The target is an Hpt domain-containing protein from an unclassified Paracoccus.

Target sequence: MLDWGRIHELREEVGEDEFSLILDLFLDEVEGVVMRLAGREPARLASDLHFLVGCARNLGFRSFDRICVRSERLACNDRADEIRLDELIACYASSKRALFQGLQADQLGEGRWRA

Starting antibody Fv, numbered sequentially along each chain: VH: DVQLQESGPSLVKPSQTLSLTCSVTGDSVGKRLWSWIRKFPGNRLEYMGFVYKDVLTYYNPSLKSRISITRDTSKNQYYLDLNSVTTEDTATYYCANNGPQYWGQGTLVTVSA VL: DIVLTQSPATLSVTPGNSVSLSCRASQSISKNLHWYQQKSHESPRLLIKYASTLLSGIPSRFSGSGSGTDFTLSINSVETEDFGMYFCQQSNQLPLTFGGGTKLEIK

In silico complex, binder last:
Amino acid sequence: MLDWGRIHELREEVGEDEFSLILDLFLDEVEGVVMRLAGREPARLASDLHFLVGCARNLGFRSFDRICVRSERLACNDRADEIRLDELIACYASSKRALFQGLQADQLGEGRWRA
Amino acid sequence: DVQLQESGPSLVKPSQTLSLTCSVTGDSVGKRLWSWIRKFPGNRLEYMGFVYKDVLTYYNPSLKSRISITRDTSKNQYYLDLNSVTTEDTATYYCANNGPQYWGQGTLVTVSA
Amino acid sequence: DIVLTQSPATLSVTPGNSVSLSCRASQSISKNLHWYQQKSHESPRLLIKYASTLLSGIPSRFSGSGSGTDFTLSINSVETEDFGMYFCQQSNQLPLTFGGGTKLEIK
Repeated sequence: MLDWGRIHELREEVGEDEFSLILDLFLDEVEGVVMRLAGREPARLASDLHFLVGCARNLGFRSFDRICVRSERLACNDRADEIRLDELIACYASSKRALFQGLQADQLGEGRWRA
Repeated sequence: DVQLQESGPSLVKPSQTLSLTCSVTGDSVGKRLWSWIRKFPGNRLEYMGFVYKDVLTYYNPSLKSRISITRDTSKNQYYLDLNSVTTEDTATYYCANNGPQYWGQGTLVTVSA
Repeated sequence: DIVLTQSPATLSVTPGNSVSLSCRASQSISKNLHWYQQKSHESPRLLIKYASTLLSGIPSRFSGSGSGTDFTLSINSVETEDFGMYFCQQSNQLPLTFGGGTKLEIK
């Protein structure tokens, strides 16, 4: 579901001190785009999914990346009606929960990213 | 080691767009968070915003969408555009990395008729 | 926005004496406060992260303390190279904000 190696790189790239702030801002941006998909015109659908692929890869949301890539291909091939928005939203939510659960374990000194 | 250098005009007329370039050496504009800060006469510092890759930008609400921060990874540069300037935008402008920890030398921009 | 109030605005000290600079936040920022020094015609230099963590290469005569809303930068036995402006900055929330500064000058 998550790429913890990538999540560690993100923390280093944006700054250890700012990571919590930047992460919250990043997730808020992604959620805005996800909500926009639910009533989206076909013309914006492919570009929004392309943006989400980039976001998923940077956040280390591996499962969400795969769903966004698949959905983007469907949008680009005039198969937008086959996109399972419910699965996409659920995958994002599960990825977010897993991220914060892993970060909490790390703060308590039990996480695999504390070293 | 990371070095940042600001460049651009030192004088801009009111209502014009202030455009600055930050040239970065020793790190990649394409990999990290890069920001702009300005210092007004009287020593007040203001965090203006940042860019992180092609996926995240942040602008201080005080700038009311007048601000744009963009980047060019092929030149290892990032840019500040501040639209519709007034004399209140007269300041020393700094580019900086995350933190900020590493700052450019700063460039004074005067907004005057 | 979180307002950081620095006092005093100007602090005059004879080299060799010790000083303390105050930064007060308008709301709790935990330990998310950082201290910078800026000398004339130079860019800001980060001295202390997280209220009390001294950066590598910063003289040990600098120290920081505080949590919540009240923070202090202390300079033990001020040297002539220490004169200049000192700013606090919070990273508890966006936008990042800075204090108004304290000018440290020779008495």

All structures and outcomes here are computed, so statements about binding describe the predicted quality of an interface and have not been tested by experiment.

## Step 1: Heavy 53, 55 and 58

What happens when the starting design, the first parent, takes three CDR-H2 swaps: heavy lysine 53 to histidine, valine 55 to leucine and tyrosine 58 to glutamate?

Predicted affinity falls sharply. In the parent, heavy Lys53 forms a salt bridge with target Glu13 and a hydrogen bond with Asn58. Heavy Val55 nestles against target Phe26, Gly54, Cys55 and Asn58, and heavy Tyr58 covers target Leu25. The variant cannot be placed reliably, so its contacts are unknown and no single swap can be blamed.

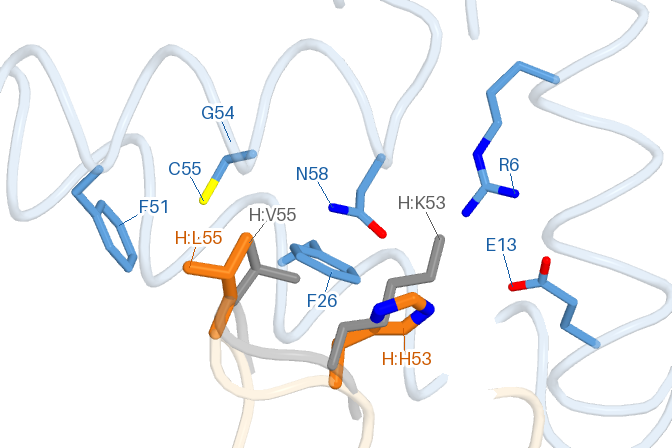
Heavy valine 55 to leucine and lysine 53 to histidine near target Glu13, Phe26 and Asn58, with old side chains gray, new ones orange and target residues blue. In every panel, a dashed line is a polar contact in that particular model; the text goes by what most predictions agree on, which may be fewer bonds.

## Step 2: Heavy 53

How does heavy lysine 53 to glutamine fare alone?

It underperforms in silico. Glutamine hydrogen-bonds to target Glu13 and Asn58 but cannot form a salt bridge, and light Tyr50 also loses a hydrogen bond to target Asp17. Lysine's attraction to Glu13 appears to outweigh its closeness to the like-charged target Arg6.

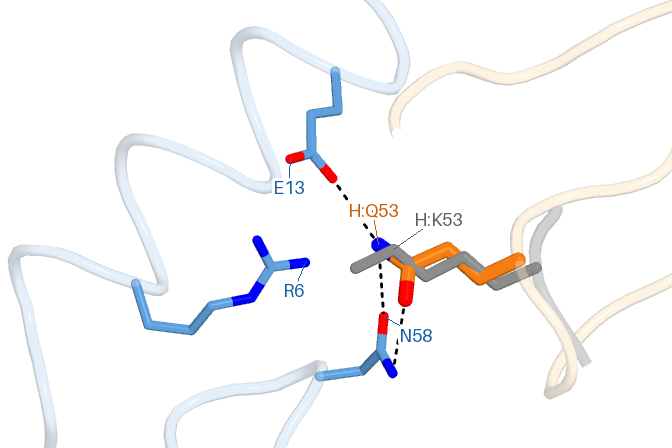
Heavy lysine 53 to glutamine, with target Arg6, Glu13 and Asn58.

## Step 3: Heavy 33 and 99

What follows from heavy leucine 33 to isoleucine in CDR-H1, with glycine 99 to lysine in CDR-H3?

Predicted affinity stays about level, so the parent is retained. Heavy Ile33 meets target Val14 and Ile22 as leucine does. Heavy Lys99 trades glycine's backbone hydrogen bond to target Glu18 for salt bridges with Asp17 and Glu18. Meanwhile heavy Asn98 exchanges packing for hydrogen bonds, and light Tyr50 loses a hydrogen bond to target Asp17. The gains and losses may cancel.

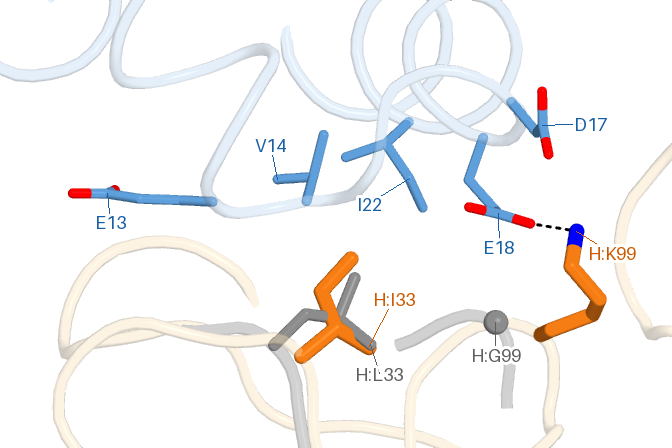
Heavy leucine 33 to isoleucine and glycine 99 to lysine, with target Val14, Asp17, Glu18 and Ile22.

## Step 4: Heavy 98 and 100

What do heavy asparagine 98 to arginine and proline 100 to lysine do in CDR-H3?

Predicted affinity increases, and this design becomes the parent. Heavy Asn98 rests against target Val14 and Gly15, whereas Arg98 forms a salt bridge with Glu18. Heavy Pro100 only grazes target Glu18, whereas Lys100 pairs with Glu12. Hydrogen bonds from heavy Gly99 and light Tyr50 are lost, but long, positive side chains probably suit this acidic stretch well enough to compensate. The credit belongs to the pair.

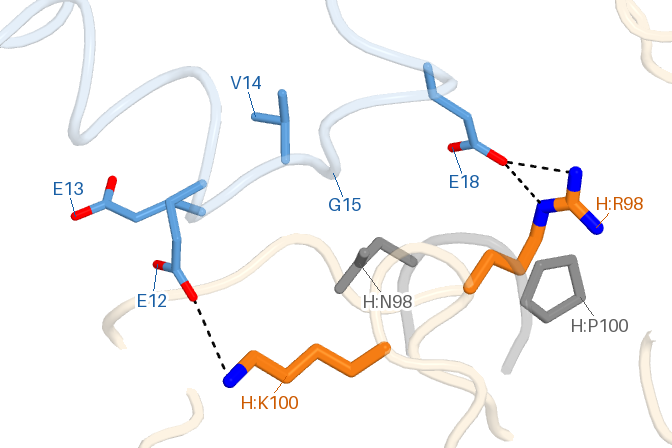
Heavy asparagine 98 to arginine and proline 100 to lysine, with target Glu12, Val14, Gly15 and Glu18.

## Step 5: Heavy 50 and 56

What is the effect of heavy phenylalanine 50 to methionine and leucine 56 to lysine, both in CDR-H2?

The pair is expected to hurt badly. Heavy Phe50 touches target Ile22 and Leu25, but methionine reaches only Ile22. Heavy Lys56 gains a salt bridge with target Glu29 while giving up leucine's contact with Phe26, and heavy Lys53 and Val55 lose contacts too. A new ion pair seems a poor exchange for coverage of this hydrophobic patch.

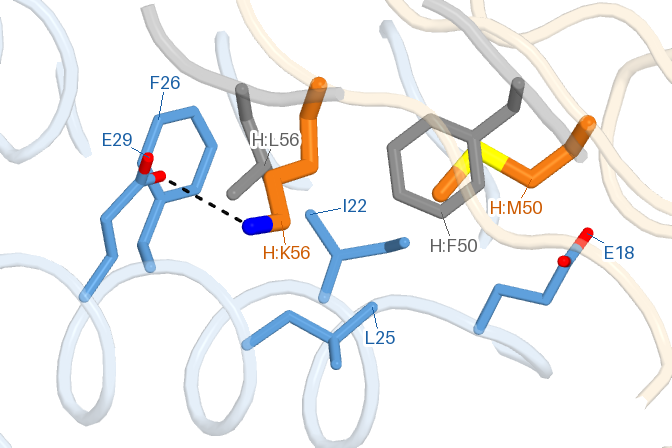
Heavy leucine 56 to lysine and phenylalanine 50 to methionine, with target Ile22, Leu25, Phe26 and Glu29.

## Step 6: Light 49

What about light lysine 49 to valine, in the framework?

Predicted affinity decreases. Valine still touches target Asp17 but cannot replace lysine's salt bridge. Heavy Arg98 also loses its bridge to target Glu18, which heavy Lys100 takes over after leaving Glu12. This framework charge likely helps anchor the acidic stretch.

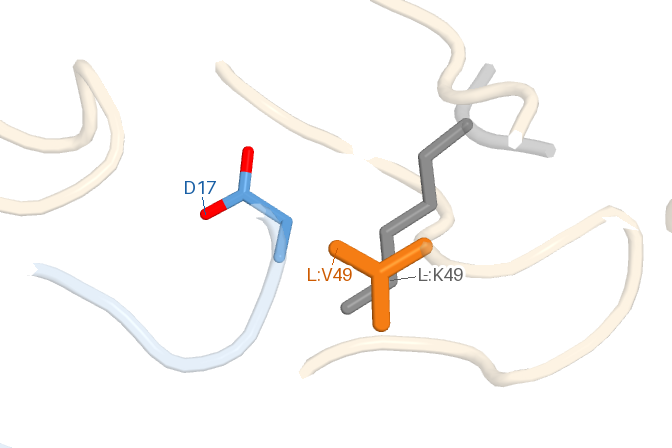
Light lysine 49 to valine, with target Asp17.

## Step 7: Heavy 52, 58 and 98

How does the design respond to heavy tyrosine 52 to isoleucine, tyrosine 58 to aspartate and arginine 98 to serine?

It underperforms by a wide margin in silico. In the parent, heavy Tyr52 hydrogen-bonds to target Arg6 and Glu13 and lies against Leu10 and Val14. Heavy Tyr58 covers target Leu25, and heavy Arg98 pairs with target Glu18. The replacements are poorly equipped for these roles, but with no trustworthy model of the complex, their separate effects are unknown.

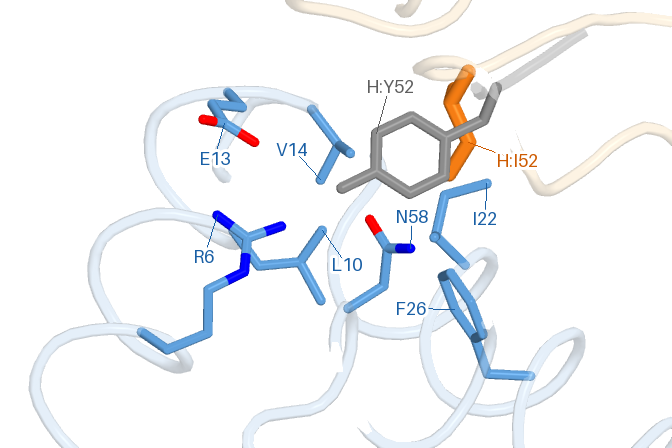
Heavy tyrosine 52 to isoleucine, with target Arg6, Leu10, Glu13 and Val14.

## Step 8: Heavy 50 and light 94

What comes of heavy phenylalanine 50 to leucine together with light leucine 94 to asparagine in CDR-L3?

Predicted affinity falls steeply. Heavy Leu50 only skims target Ile22 and Leu25, which phenylalanine contacts fully. Light Asn94 keeps target Leu25 but loses Leu21. Both swaps thin the cover over one hydrophobic surface, and a polar amide is plausibly a poor partner for its leucines.

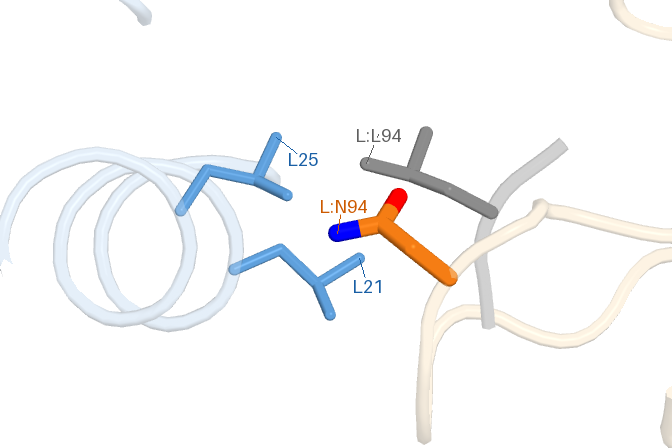
Light leucine 94 to asparagine, with target Leu21 and Leu25.

## Step 9: Heavy 33 and 98

Where do heavy leucine 33 to tryptophan and arginine 98 to tyrosine lead?

They bring a large decrease in predicted affinity. Heavy Trp33 adds target Glu13 to leucine's contacts with Val14 and Ile22, and heavy Tyr98 touches target Ile22 and hydrogen-bonds to Glu18. However, arginine's salt bridge to Glu18 is gone, as are those from heavy Arg32 to target Glu12 and heavy Lys53 to target Glu13. The bulky rings may displace neighboring charged pairs.

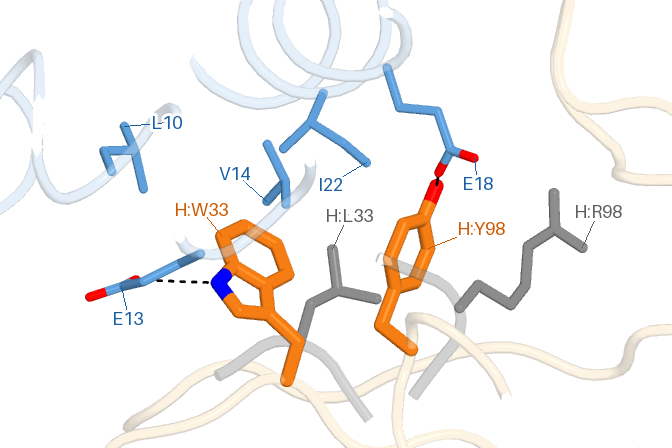
Heavy leucine 33 to tryptophan and arginine 98 to tyrosine, with target Glu13, Val14, Glu18 and Ile22.

## Step 10: Heavy 52 and 53

What results from heavy tyrosine 52 to phenylalanine and lysine 53 to glycine?

Predicted affinity falls a long way. Phenylalanine lacks the hydroxyl that tyrosine offers to the region around target Arg6 and Glu13, and glycine has no side chain to reach Glu13 or Asn58. The modelled placement is too uncertain to read new contacts, but losing these polar groups is a plausible cause.

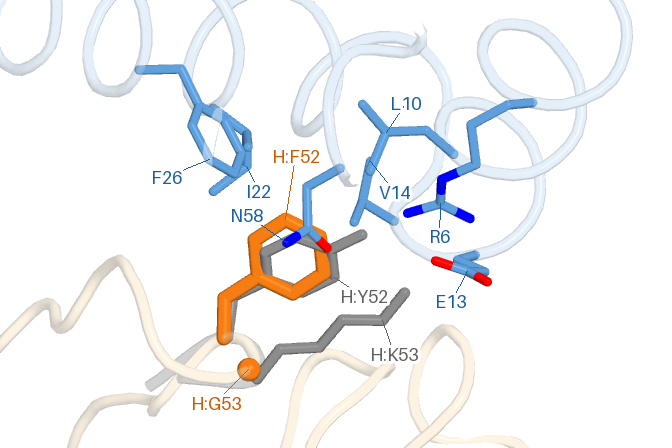
Heavy tyrosine 52 to phenylalanine and lysine 53 to glycine, with target Arg6, Glu13 and Asn58.

## Step 11: Heavy 50 and 58, light 92

How do heavy phenylalanine 50 to leucine, heavy tyrosine 58 to phenylalanine and light asparagine 92 to serine compare with the parent?

Together they are expected to hurt. Heavy Phe58 preserves the contact with target Leu25, and light Ser92, like asparagine, only brushes target Leu21. Heavy Leu50 loses target Leu25 and just reaches Ile22, while heavy Leu56 leaves target Glu29. Looser packing may contribute, though the swaps cannot be judged separately.

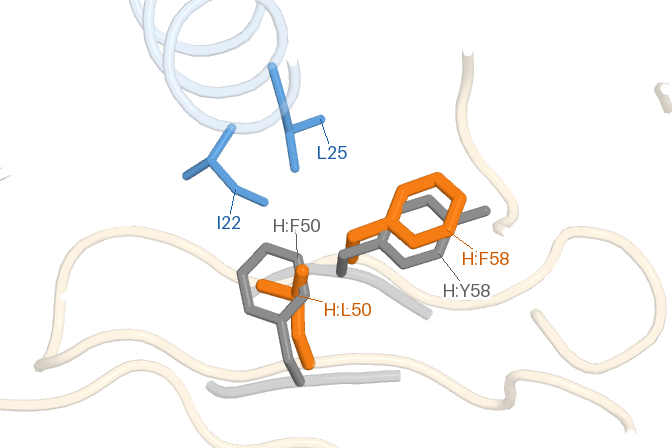
Heavy phenylalanine 50 to leucine and tyrosine 58 to phenylalanine, with target Ile22 and Leu25.

## Step 12: Light 91

What does light serine 91 to phenylalanine do in CDR-L3?

It outperforms the parent in silico and replaces it. Serine makes only a glancing contact with target Leu21, whereas the ring lies against target Asp17. The larger side chain probably fills unused space, showing how a charged target residue can also offer a packing surface.

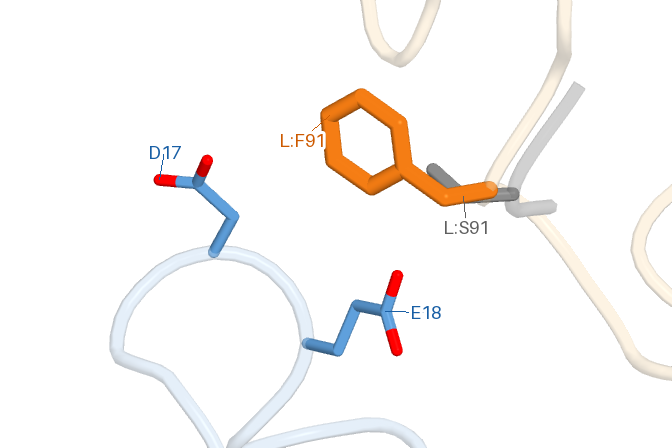
Light serine 91 to phenylalanine, with target Asp17 and Glu18.

## Step 13: Light 32

What is the outcome of light asparagine 32 to histidine in CDR-L1?

Predicted affinity is essentially unchanged, and the swap is not kept. Neither side chain makes lasting contact with the target, which likely explains the indifference.

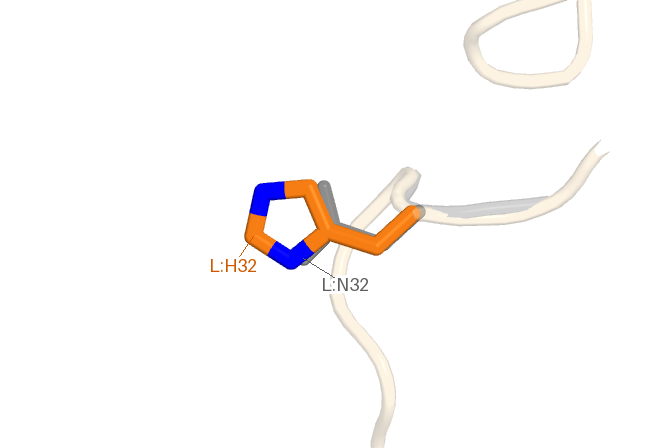
Light asparagine 32 to histidine, with no target residue close enough to be drawn.

## Step 14: Heavy 55, 99 and 101

What happens with heavy valine 55 to isoleucine, glycine 99 to asparagine and glutamine 101 to glutamate?

Predicted affinity rises, and all three swaps pass into the new parent. Heavy Gly99 hardly reaches target Gly15, but Asn99 contacts Gly15 and Asp17 and hydrogen-bonds to the Asp17 backbone. Heavy Arg98 gains a hydrogen bond to the target Glu12 backbone and contact with Val14. Heavy Ile55 keeps target Phe26 and Asn58 but loses Gly54 and Cys55, and heavy position 101 makes no consistent contact either way. A closer CDR-H3 fit is the likeliest explanation, though no swap is isolated.

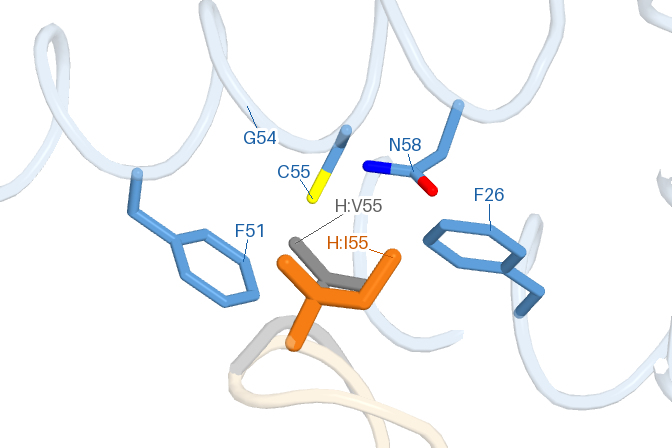
Heavy valine 55 to isoleucine, with target Phe26, Gly54, Cys55 and Asn58.

## Step 15: Heavy 50

How does heavy phenylalanine 50 to leucine fare by itself?

Predicted affinity holds roughly steady, and the parent stays. Leucine again only skims target Ile22 and Leu25, and heavy Arg32 loses contact with target Glu13. The ring is therefore dispensable in this parent. The declines in steps 8 and 11 may owe more to the accompanying swaps, or to the earlier parent.

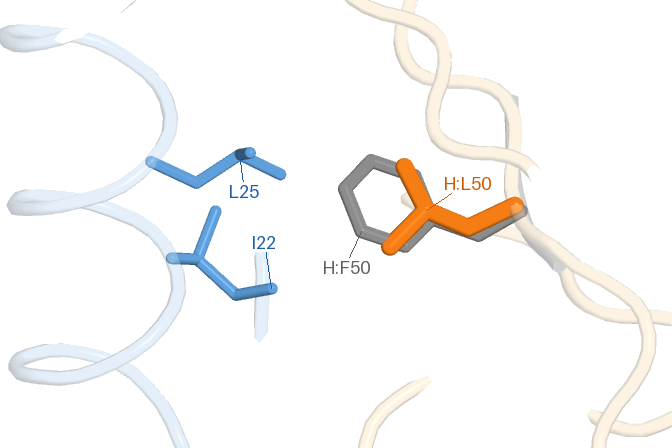
Heavy phenylalanine 50 to leucine, with target Ile22 and Leu25.

## Step 16: Light 91

What about light phenylalanine 91 to tyrosine?

The two perform about equally in silico, so phenylalanine remains. Tyrosine keeps target Asp17 and adds Glu18, but light Tyr50 loses its hydrogen bond and packing with Asp17. Either ring seems able to fill the site.

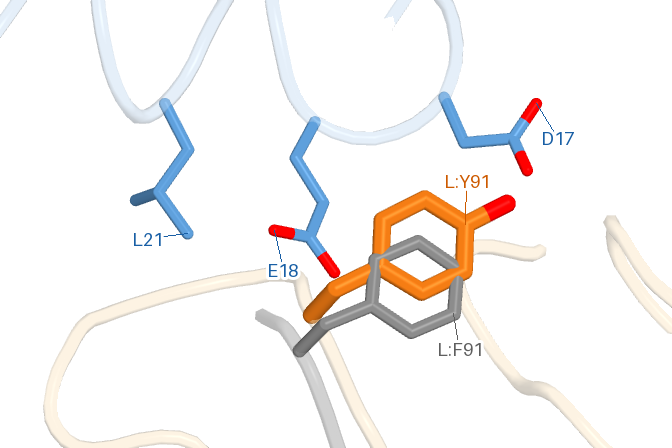
Light phenylalanine 91 to tyrosine, with target Asp17, Glu18 and Leu21.

## Step 17: Heavy 33 and 99, light 50

What follows from heavy leucine 33 to isoleucine, heavy asparagine 99 to histidine and light tyrosine 50 to alanine in CDR-L2?

Predicted affinity decreases. Heavy Ile33 keeps its hydrophobic partners but loses a backbone hydrogen bond with target Glu13. Heavy His99 leaves target Asp17 to bond with the Glu12 backbone, and light Ala50 gives up tyrosine's hydrogen bond and nearly all contact with Asp17. Heavy Lys100 also loses its current salt bridge, to target Glu18. A weaker hold on these acidic residues probably matters.

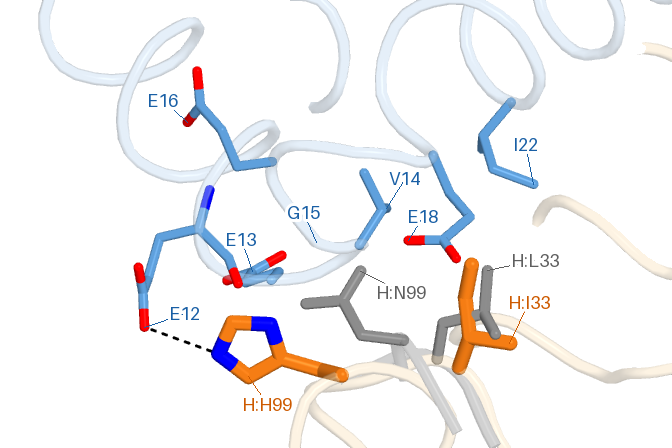
Heavy asparagine 99 to histidine and leucine 33 to isoleucine, with target Glu12, Glu13, Val14, Gly15 and Ile22.

## Step 18: Heavy 33, 58 and 98

What is the effect of heavy leucine 33 to phenylalanine, tyrosine 58 to proline and arginine 98 to histidine?

The combination is expected to hurt severely. In the parent, heavy Arg98 runs along target Glu12 through Gly15 and forms a salt bridge with Glu12, whereas histidine touches only Val14. Heavy Phe33 adds target Glu18 but loses the backbone bond to Glu13, and heavy Pro58 still meets target Leu25. Heavy Asn99 also loses target Gly15 and Asp17, suggesting that the CDR-H3 fit comes undone.

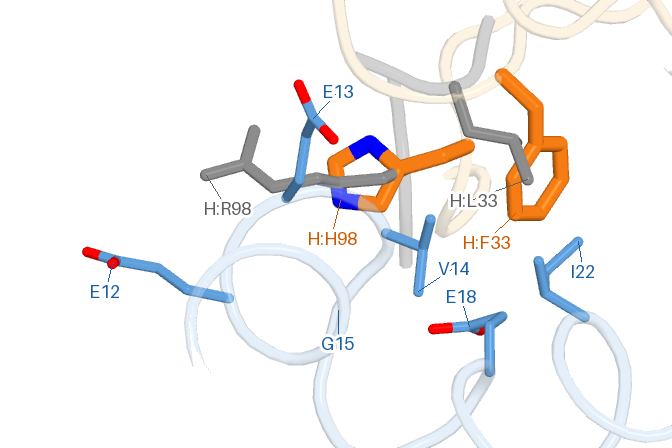
Heavy arginine 98 to histidine and leucine 33 to phenylalanine, with target Glu12, Val14, Gly15, Glu18 and Ile22.

## What the predictions favor

The best design is the parent from step 14, carrying heavy Ile55, Arg98, Asn99, Lys100 and Glu101, and light Phe91. Its interface is modelled with confidence, and its predicted affinity is far above that of the starting design.

Final sequence: VH: DVQLQESGPSLVKPSQTLSLTCSVTGDSVGKRLWSWIRKFPGNRLEYMGFVYKDILTYYNPSLKSRISITRDTSKNQYYLDLNSVTTEDTATYYCANRNKEYWGQGTLVTVSA VL: DIVLTQSPATLSVTPGNSVSLSCRASQSISKNLHWYQQKSHESPRLLIKYASTLLSGIPSRFSGSGSGTDFTLSINSVETEDFGMYFCQQFNQLPLTFGGGTKLEIK

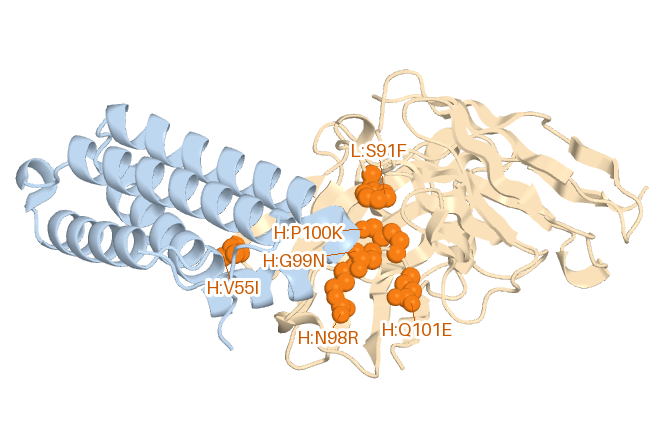
The whole final complex, with the target pale blue, the binder pale orange and side chains that differ from the start as orange spheres.

The predictions favor positive side chains facing target Glu12, Glu13, Asp17 and Glu18, supplied by heavy Arg32, Lys53, Arg98 and Lys100 and light Lys49. Heavy Lys53 and light Lys49 have the clearest support, since each is tested alone. Around target Asp17, the models prefer an aromatic ring at light 91, accompanied by hydrogen bonds from light Tyr50 and heavy Asn99. Heavy Tyr52 provides both a ring for target Leu10 and Val14 and hydrogen bonds to Arg6 and Glu13.

Target Val14, Leu21, Ile22, Leu25 and Phe26 call for hydrophobic cover from heavy 33, 50, 55, 56 and 58 and light 94. Leucine can stand in for phenylalanine at heavy 50 in the best design.

The predictions argue against removing the established positive charges. More tentatively, because the evidence comes from combined swaps, they disfavor bulky rings at heavy 33, replacing heavy Tyr52, and charged or polar side chains over the hydrophobic patch. An added salt bridge may bring no predicted gain when it costs existing packing or hydrogen bonds.